# Antibody substitutions against a Bacillaceae pullulanase

Target, pullulanase from Bacillaceae: MIITGHTMEELKDPTGILSGSRHEMMLAIEVPEDDEMYSESGLYIKAIFVQDGDESRIAQYQIIERDSESILDFELEEDEEAQLLQYCKEAVTN

Starting antibody Fv, with heavy (HC) and light (LC) chains each numbered sequentially: VH: QVQLVQSGAEVKKPGASVKVSCKASGYTSTARPLNWMRQAPGQGLEWMGWILLGDGDATYADKFQGRVTFTLDTSISTAYMELSRLRSDDTAVYYCARSAARIPGYLYWGQGTLVTVSS VL: DVVMTQSPLSLPVTLGQPASISCRSSQSLVISSGHSFLHWYLQKPGQSPQLLIYLASKRLSGVPDRFSGSGSGTDFTLKISRVEAEDVGVYYCMQNLHLPRTFGQGTKLEIK

Folding the sequences together gives this model.
């Protein structure tokens, strides 16, 4: 999996209950053509990235086919989730 | 070895509420969605919706909108489905289920929870 | 909602003979890559559903090779080349490209 670009938006907590910061990440991704997840129109991930002190996590994500905007019921492999987390950590610190 | 273990059978009166739990064991990511289905006796399967974790984002099938609530307690790896204002036609086996990486069909299913609604 | 229509709803089969189950979707289940988001499940008596075939034609590891799936877009078929006693149960097709996710009505396979 290759992350080719992103947009992000910080989410405000109107209740004030949640600790840390939250960002909605929109990540363009590519997978090999022989991957079951492959789409000619392209894929993106919509993720909620949470930072709380020194800790970071992906709270949730959806894999979306670009043309149809269909939410695909695929899940990322563990190394792909780790790649997603690391990318988000770097993106927010820029 | 992902396993989904559900709470036991329940008997309720019309107008009551029921809360069914689904506990994950084995390694599971809290970032992954969990689906809920039901099956009335002798009938087919019906998708009720799913929960995407974080702020409790859930999608409900229109038929259940306003009566069902999905929640999660990540501290104990447990999801919940609460159905309110029960009717006799809510009598069913309720299932939790999820997909796997590169397998978009529902690979993992709970054992089911029978909810009986009778006056 | 996408309507999934199975045929037949009741399927009595002689042991050792082939079986075929049709599933039709009211909307296309294919994405631009050619994958169809149509899955087949077997629910044996007293059990939870179990996945057999995903993405129309991909057999899950551990499922006997007498099971095969075919079709694309809107018309799909599950075939069992030689029915065995353990194949008894209700077969469901399910789509998960469109919201809400929907199942076929089920096909009850019985040994006659």
């Amino acid at each position: 999996m290759i992350i080719t670009g992103h947009t992000m938006e910080e989410l405000k907590d109107p209740t004030g209950i949640l600790s840390g910061s939250r960002h909605e990440m929109m990540l363009a991704i590519e997978v090999p053509e022989d991957d079951e997840m492959y789409s000619e129109s392209g894929l993106y991930i919509k993720a909620i990235f949470v930072q709380d002190g020194d800790e970071s996590r992906i709270a949730q994500y959806q894999i979306i086919e670009r043309d149809s905007e269909s939410i695909l019921d695929f899940e990322l492999e563990e190394d792909e989730e780790a790649q997603l987390l690391q990318y988000c950590k770097e993106a927010v610190t820029n | 070895q992902v396993q989904l273990v559900q709470s036991g059978a329940e008997v309720k009166k019309p107008g009551a509420s029921v809360k069914v739990s689904c506990k994950a064991s084995g390694y599971t990511s809290t970032a992954r969605p969990l689906n809920w289905m039901r099956q009335a006796p002798g009938q087919g399967l019906e998708w009720m919706g799913w929960i995407l974790l974080g702020d409790g984002d859930a999608t409900y099938a229109d038929k259940f909108q306003g009566r069902v609530t999905f929640t999660l307690d990540t501290s104990i790896s447990t999801a919940y489905m609460e159905l309110s204002r029960l009717r006799s036609d809510d009598t069913a086996v309720y299932y939790c289920a999820r997909s796997a990486a590169r397998i978009p069909g529902y690979l993992y299913w709970g054992q089911g929870t029978l909810v009986t609604v009778s006056s | 909602d996408v309507v999934m229509t199975q045929s037949p709803l009741s399927l009595p089969v002689t042991l050792g003979q082939p079986a075929s189950i049709s599933c039709r979707s009211s909307q296309s289940l294919v994405i631009s890559s050619g994958h169809s988001f149509l899955h087949w499940y077997l629910q044996k008596p007293g059990q939870s559903p179990q996945l057999l075939i995903y993405l129309a034609s991909k057999r899950l590891s551990g499922v006997p090779d007498r099971f095969s799936g075919s079709g694309s877009g809107t018309d799909f078929t599950l075939k069992i080349s030689r029915v065995e006693a353990e194949d008894v149960g209700v077969y469901y097709c399910m789509q998960n490209l469109h919201l809400p996710r929907t199942f076929g009505q089920g096909t009850k396979l019985e040994i006659k």

All structures and effects on binding described here come from calculation, not experiment.

## Round 1: HC A101G

HC A101 in CDR-H3 rests against target E77. What happens without its methyl group?

Prediction: The variant ranks far better and becomes the parent sequence for the next substitution. Glycine gives up the E77 contact but hydrogen-bonds through its backbone to both the backbone and side chain of target E75. Its small size and flexibility probably let the loop settle closer.

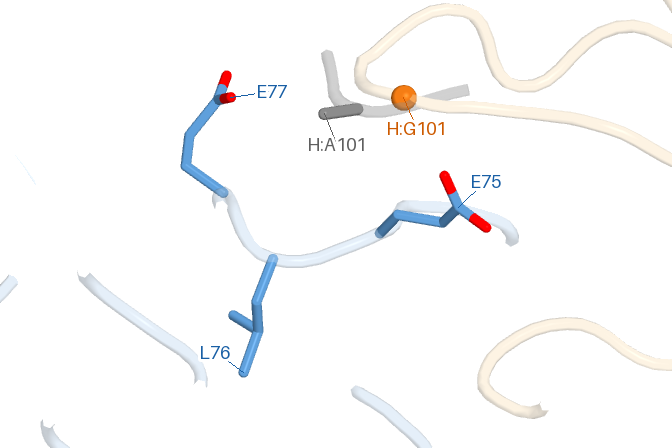
HC A101G near target E75, L76 and E77, with the old side chain gray, the new one orange and target residues blue. Here and below, any dashes link polar atoms that lie close in one sampled model; the text follows the consensus of the predictions, so the two can differ.

## Round 2: HC R102S

HC R102 in CDR-H3 forms salt bridges with target D35, E77 and E80, contacts E36, M37 and F74, and hydrogen-bonds to the E75 backbone. Can serine stand in?

Prediction: It ranks far below the parent sequence. Serine only grazes target E36, apparently lacking the reach and charge to engage this acidic cluster.

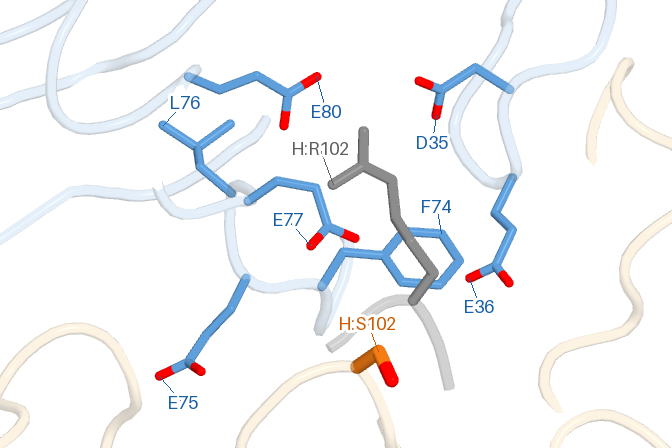
HC R102S near target D35, E36, E77 and E80.

## Round 3: HC P104K

HC P104 in CDR-H3 lies against target D73 and F74. How does lysine fare here?

Prediction: The calculation strongly disfavors it. No reliable bound structure emerges, so contacts cannot explain the result. Proline restricts the backbone and may help shape the loop.

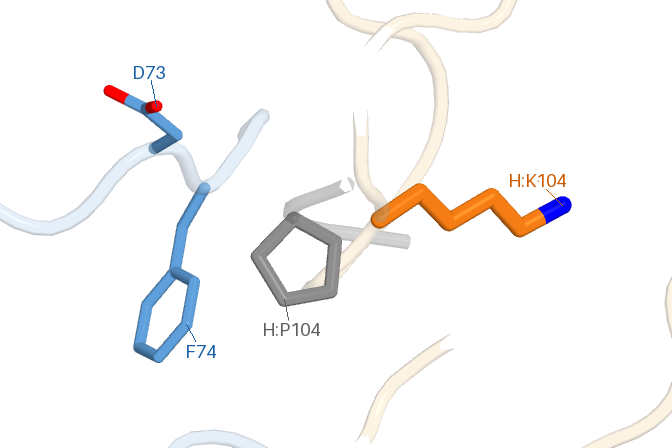
HC P104K with target D73 and F74.

## Round 4: HC W50S

HC W50 in CDR-H2 touches target I71. What follows from a small polar replacement?

Prediction: Serine is predicted to be highly damaging. It makes no consistent target contact, and HC R32 loses its packing against target D73 and F74. Removing the large ring probably leaves a gap beside hydrophobic I71.

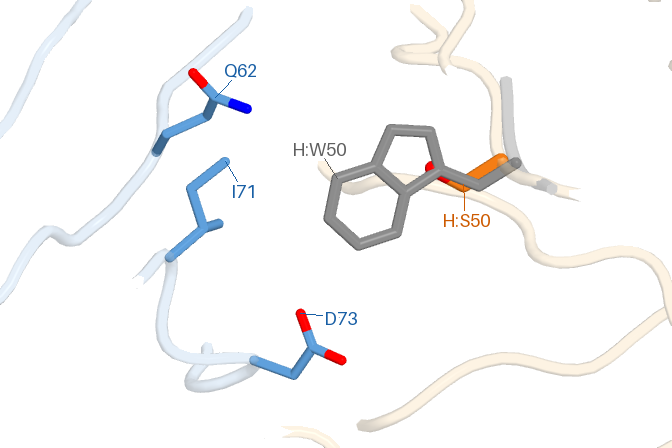
HC W50S near target Q62, I71 and D73.

## Round 5: LC L55F

LC L55 in CDR-L2 sits against target E36. Does an aromatic ring suit this position?

Prediction: The variant ranks far worse. Phenylalanine keeps the E36 contact and reaches target F74, but HC S99 and HC P104 lose contacts with target D73. The extra bulk may displace CDR-H3.

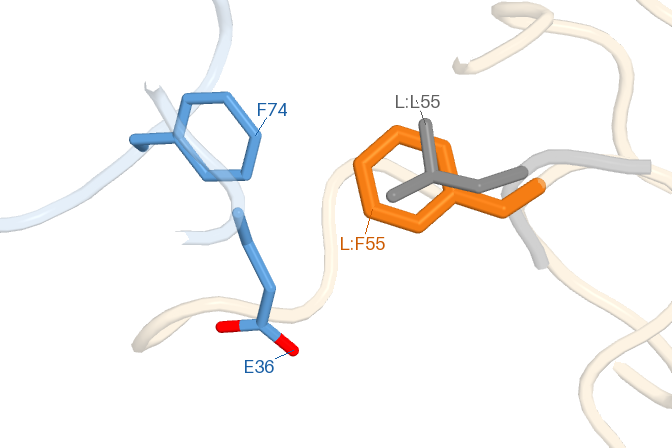
LC L55F beside target E36 and F74.

## Round 6: LC N96H

LC N96 in CDR-L3 hydrogen-bonds to target D73. Can histidine do the same job?

Prediction: Histidine ranks lower. It touches D73 without a hydrogen bond, suggesting that its ring cannot place a donor where the smaller amide does.

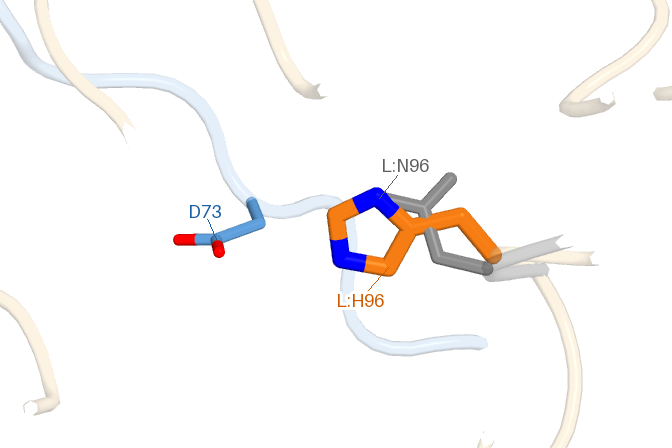
LC N96H beside target D73.

## Round 7: HC A31S

HC A31 in CDR-H1 contacts target Y61. What does adding a hydroxyl do?

Prediction: The ranking is about the same, and alanine stays. Serine retains the Y61 contact and hydrogen-bonds to target E75 and, through its backbone, Q60. Bonds lost elsewhere, including that from HC D55 to target Q60, may offset these gains.

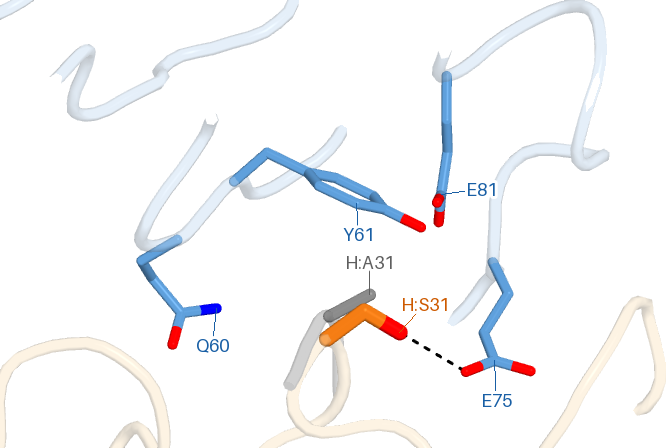
HC A31S near target Q60, Y61 and E75.

## Round 8: HC S99V

HC S99 in CDR-H3 hydrogen-bonds to the backbone of target D73. How does nonpolar valine compare?

Prediction: Valine ranks higher and joins the parent sequence. It packs against D73, while salt bridges form from HC R32 to target E75 and from HC D55 to target R22. Filling this space may be worth more than serine's hydrogen bond, though the surrounding shifts could also contribute.

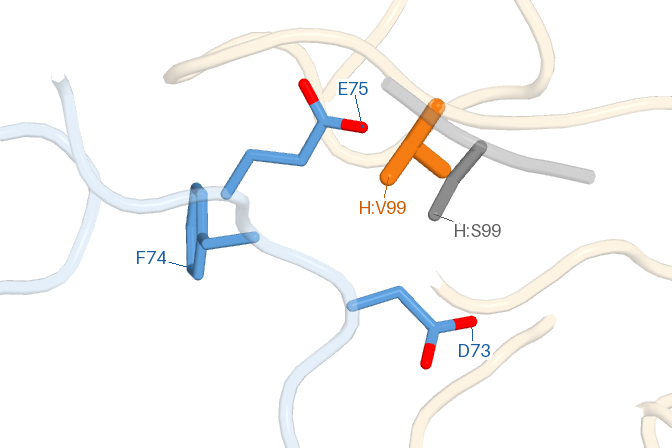
HC S99V near target D73, F74 and E75.

## Round 9: LC S32T

LC S32 in CDR-L1 touches target E40 and hydrogen-bonds to S41 and E65. Does an extra methyl group matter?

Prediction: Threonine is predicted to be tolerated, with no clear gain, and is not kept. It preserves the E65 bonds, loses the S41 bond and adds backbone bonds to target S39 and E40, apparently an even trade.

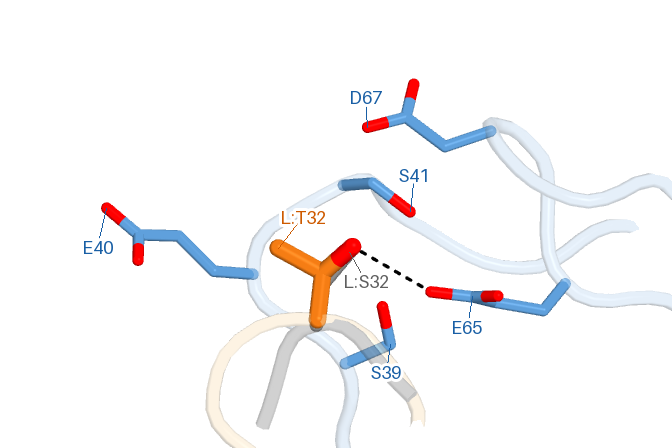
LC S32T near target S39, E40, S41 and E65.

## Round 10: LC L97N

LC L97 in CDR-L3 meets target S70 through packing and a backbone hydrogen bond. What if a polar residue of similar size takes over?

Prediction: The calculation disfavors asparagine. It scarcely reaches S70 and the backbone bond disappears, so leucine's packing may hold this stretch in position.

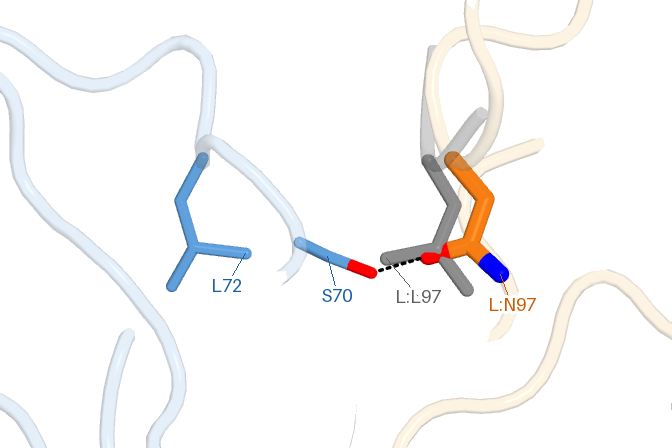
LC L97N near target S70 and L72.

## Round 11: LC I31Y

LC I31 in CDR-L1 leans on target E65. What is the effect of the larger tyrosine?

Prediction: It ranks worse. Tyrosine adds contacts with target M37, Y38 and L72 and a hydrogen bond to the M37 backbone. However, LC S32 loses its packing against target E40 and its bond to S41, so accommodating the ring may cost more than it returns.

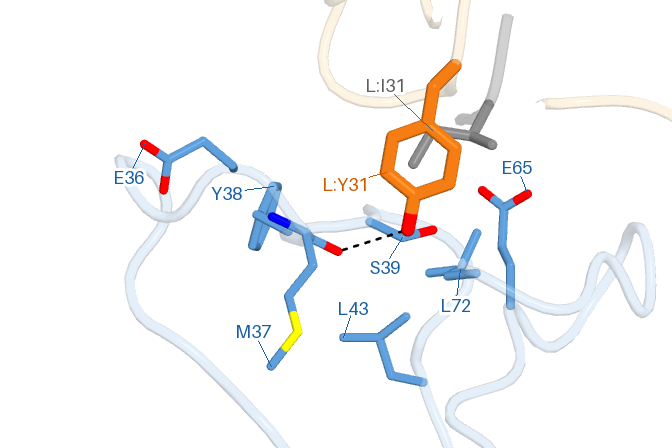
LC I31Y near target M37, Y38, E65 and L72.

## Round 12: HC T30R

HC T30 in CDR-H1 only brushes target E81. What does a positive charge do here?

Prediction: The ranking hardly moves, and threonine stays. Arginine also makes only marginal contact with E81 and forms no salt bridge, probably because this position lies at the interface's rim.

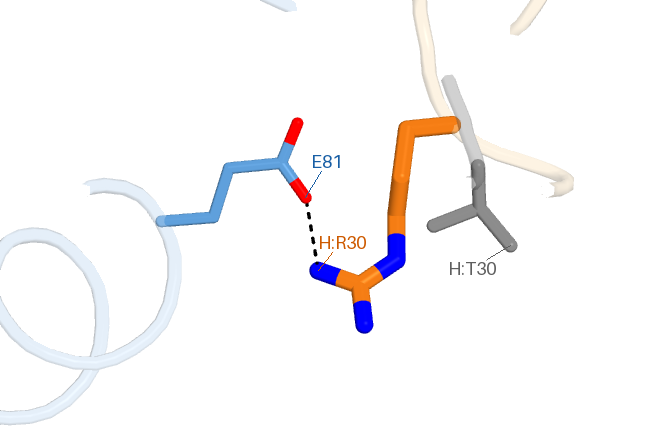
HC T30R near target E81.

## Round 13: HC R32S

HC R32 in CDR-H1 packs against target E75 and forms salt bridges with E75 and E81. How does serine compare?

Prediction: It ranks about level with the parent sequence, which keeps arginine. Serine touches and hydrogen-bonds to E75, and HC R102 gains a bond to that target residue's backbone. These may compensate for the lost salt bridges.

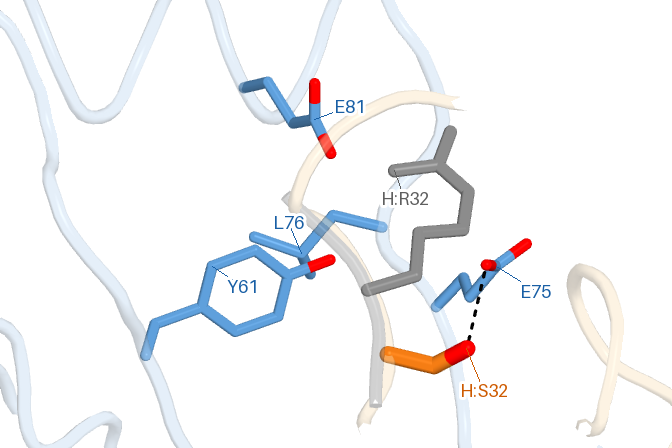
HC R32S near target Y61, E75 and E81.

## Round 14: LC H35K

LC H35 in CDR-L1 contacts target E36 and hydrogen-bonds to its backbone. What changes with lysine?

Prediction: The calculation has no clear preference, so histidine remains. Lysine lies against E36 with neither the hydrogen bond nor a salt bridge, suggesting that packing suffices here.

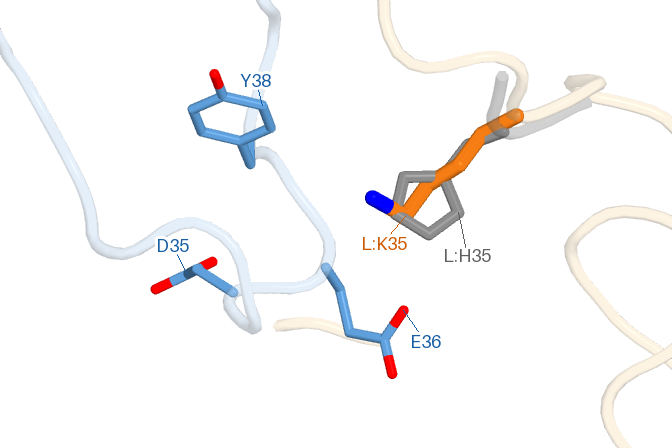
LC H35K near target D35, E36 and Y38.

## Round 15: LC S33E

LC S33 in CDR-L1 touches target Y38 and hydrogen-bonds to its backbone. How does a negative charge fare?

Prediction: Glutamate is predicted to be tolerated, ranking about the same, and is not adopted. It leaves Y38 and lies against the similarly charged target E40. Exposure to solvent might soften the repulsion, but the contacts alone do not explain the result.

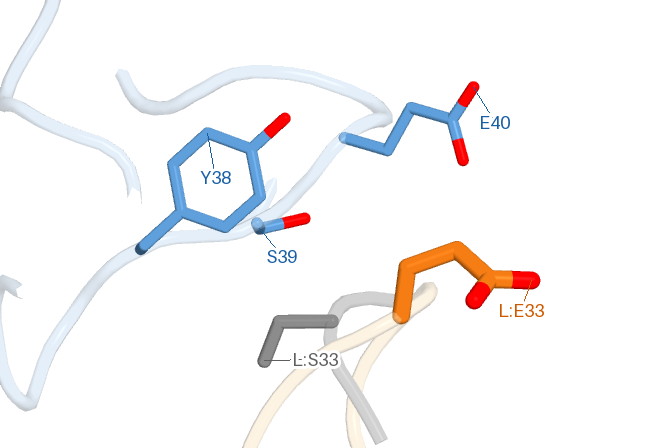
LC S33E near target Y38, S39 and E40.

## Round 16: HC A100S

HC A100 in CDR-H3 makes glancing contact with target E75. Does a hydroxyl alter the picture?

Prediction: The rank is essentially unchanged, and alanine is retained. Serine engages E75 no more closely, so its hydroxyl seems to find no partner on the target.

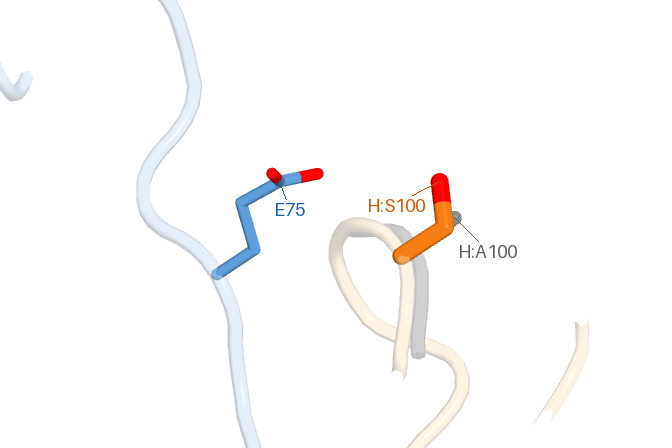
HC A100S near target E75.

## Round 17: LC R101S

LC R101 in CDR-L3 forms a salt bridge with target D73 and hydrogen-bonds to the I71 backbone. What happens when it is shortened to serine?

Prediction: The substitution is predicted to be damaging. Serine has no lasting contact with the target, and HC W50 loses touch with target I71. Arginine's length and charge probably both matter for reaching this loop.

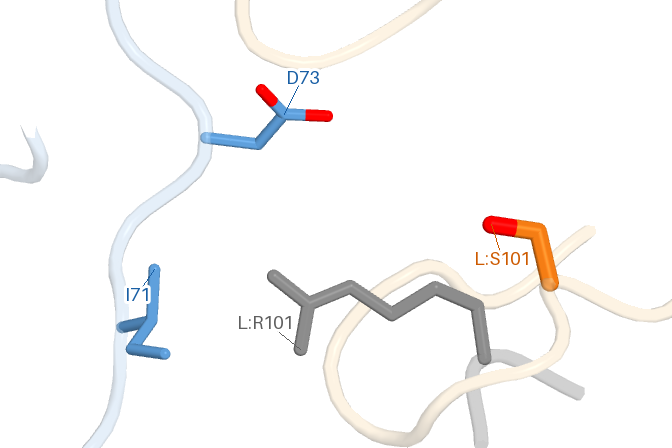
LC R101S near target I71 and D73.

## Round 18: HC L52F

HC L52 in CDR-H2 lies across target Q60 and Q62, on a strand. How does phenylalanine compare?

Prediction: It is favored by the calculation and enters the parent sequence. The ring contacts the same glutamines, perhaps covering them better with its flat face. Nearby, HC A31 gains packing against target I58 and Q60, and HC S29 hydrogen-bonds to target E81, although the salt bridges gained in round 8 are lost.

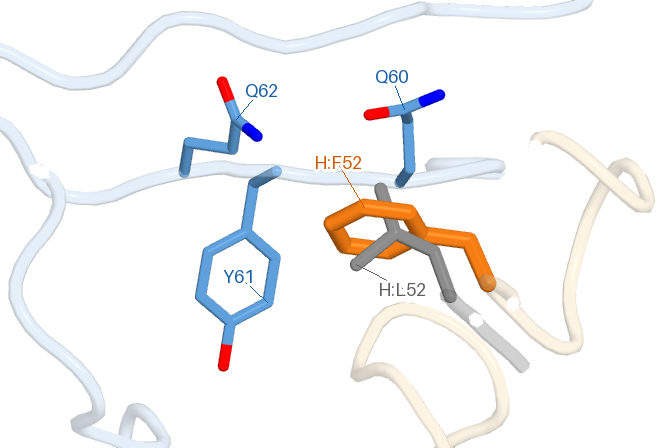
HC L52F near target Q60, Y61 and Q62.

## What the predictions favor

The best design combines HC A101G, HC S99V and HC L52F, and ranks far better than the starting antibody.

Final sequence: VH: QVQLVQSGAEVKKPGASVKVSCKASGYTSTARPLNWMRQAPGQGLEWMGWIFLGDGDATYADKFQGRVTFTLDTSISTAYMELSRLRSDDTAVYYCARVAGRIPGYLYWGQGTLVTVSS VL: DVVMTQSPLSLPVTLGQPASISCRSSQSLVISSGHSFLHWYLQKPGQSPQLLIYLASKRLSGVPDRFSGSGSGTDFTLKISRVEAEDVGVYYCMQNLHLPRTFGQGTKLEIK

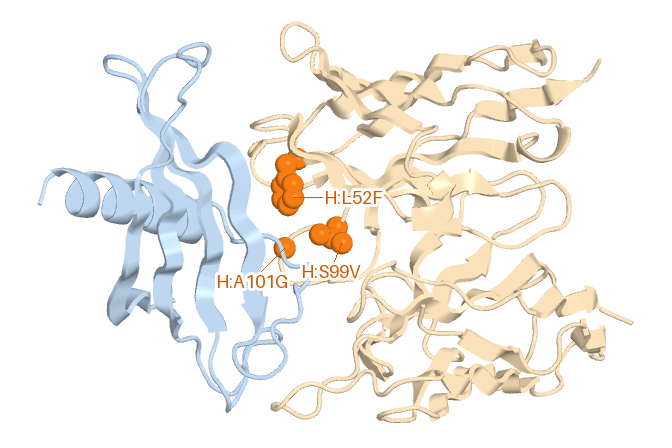
The final complex, with the target pale blue, the antibody pale orange and the side chains that differ from the start as orange spheres.

The modelled site is acidic and centers on the target loop from S70 to E77. The predictions favor arginine at HC 102, facing target D35 and E80, and at LC 101, facing target D73, with the amide of LC N96 also bonding to D73. Placement seems to matter more than net charge, since changing the charge at HC 30, HC 32, LC 33 or LC 35 makes little difference.

Close fit appears equally important. In CDR-H3, the calculation prefers glycine at HC 101 for backbone bonding to target E75, valine at HC 99 against target D73, and proline at HC 104 against target F74. It also favors phenylalanine at HC 52 over target Q60 and Q62, and leucine at LC 97 against target S70. Tryptophan is strongly preferred to serine at HC 50, although its contact with target I71 is not evident in the final model.

The predictions argue against trimming HC W50, HC R102 or LC R101 to serine, and against lysine at HC 104, histidine at LC 96 or asparagine at LC 97. At LC 31 and LC 55, they favor aliphatic side chains over the aromatic rings tried, even though those rings touch more of the target.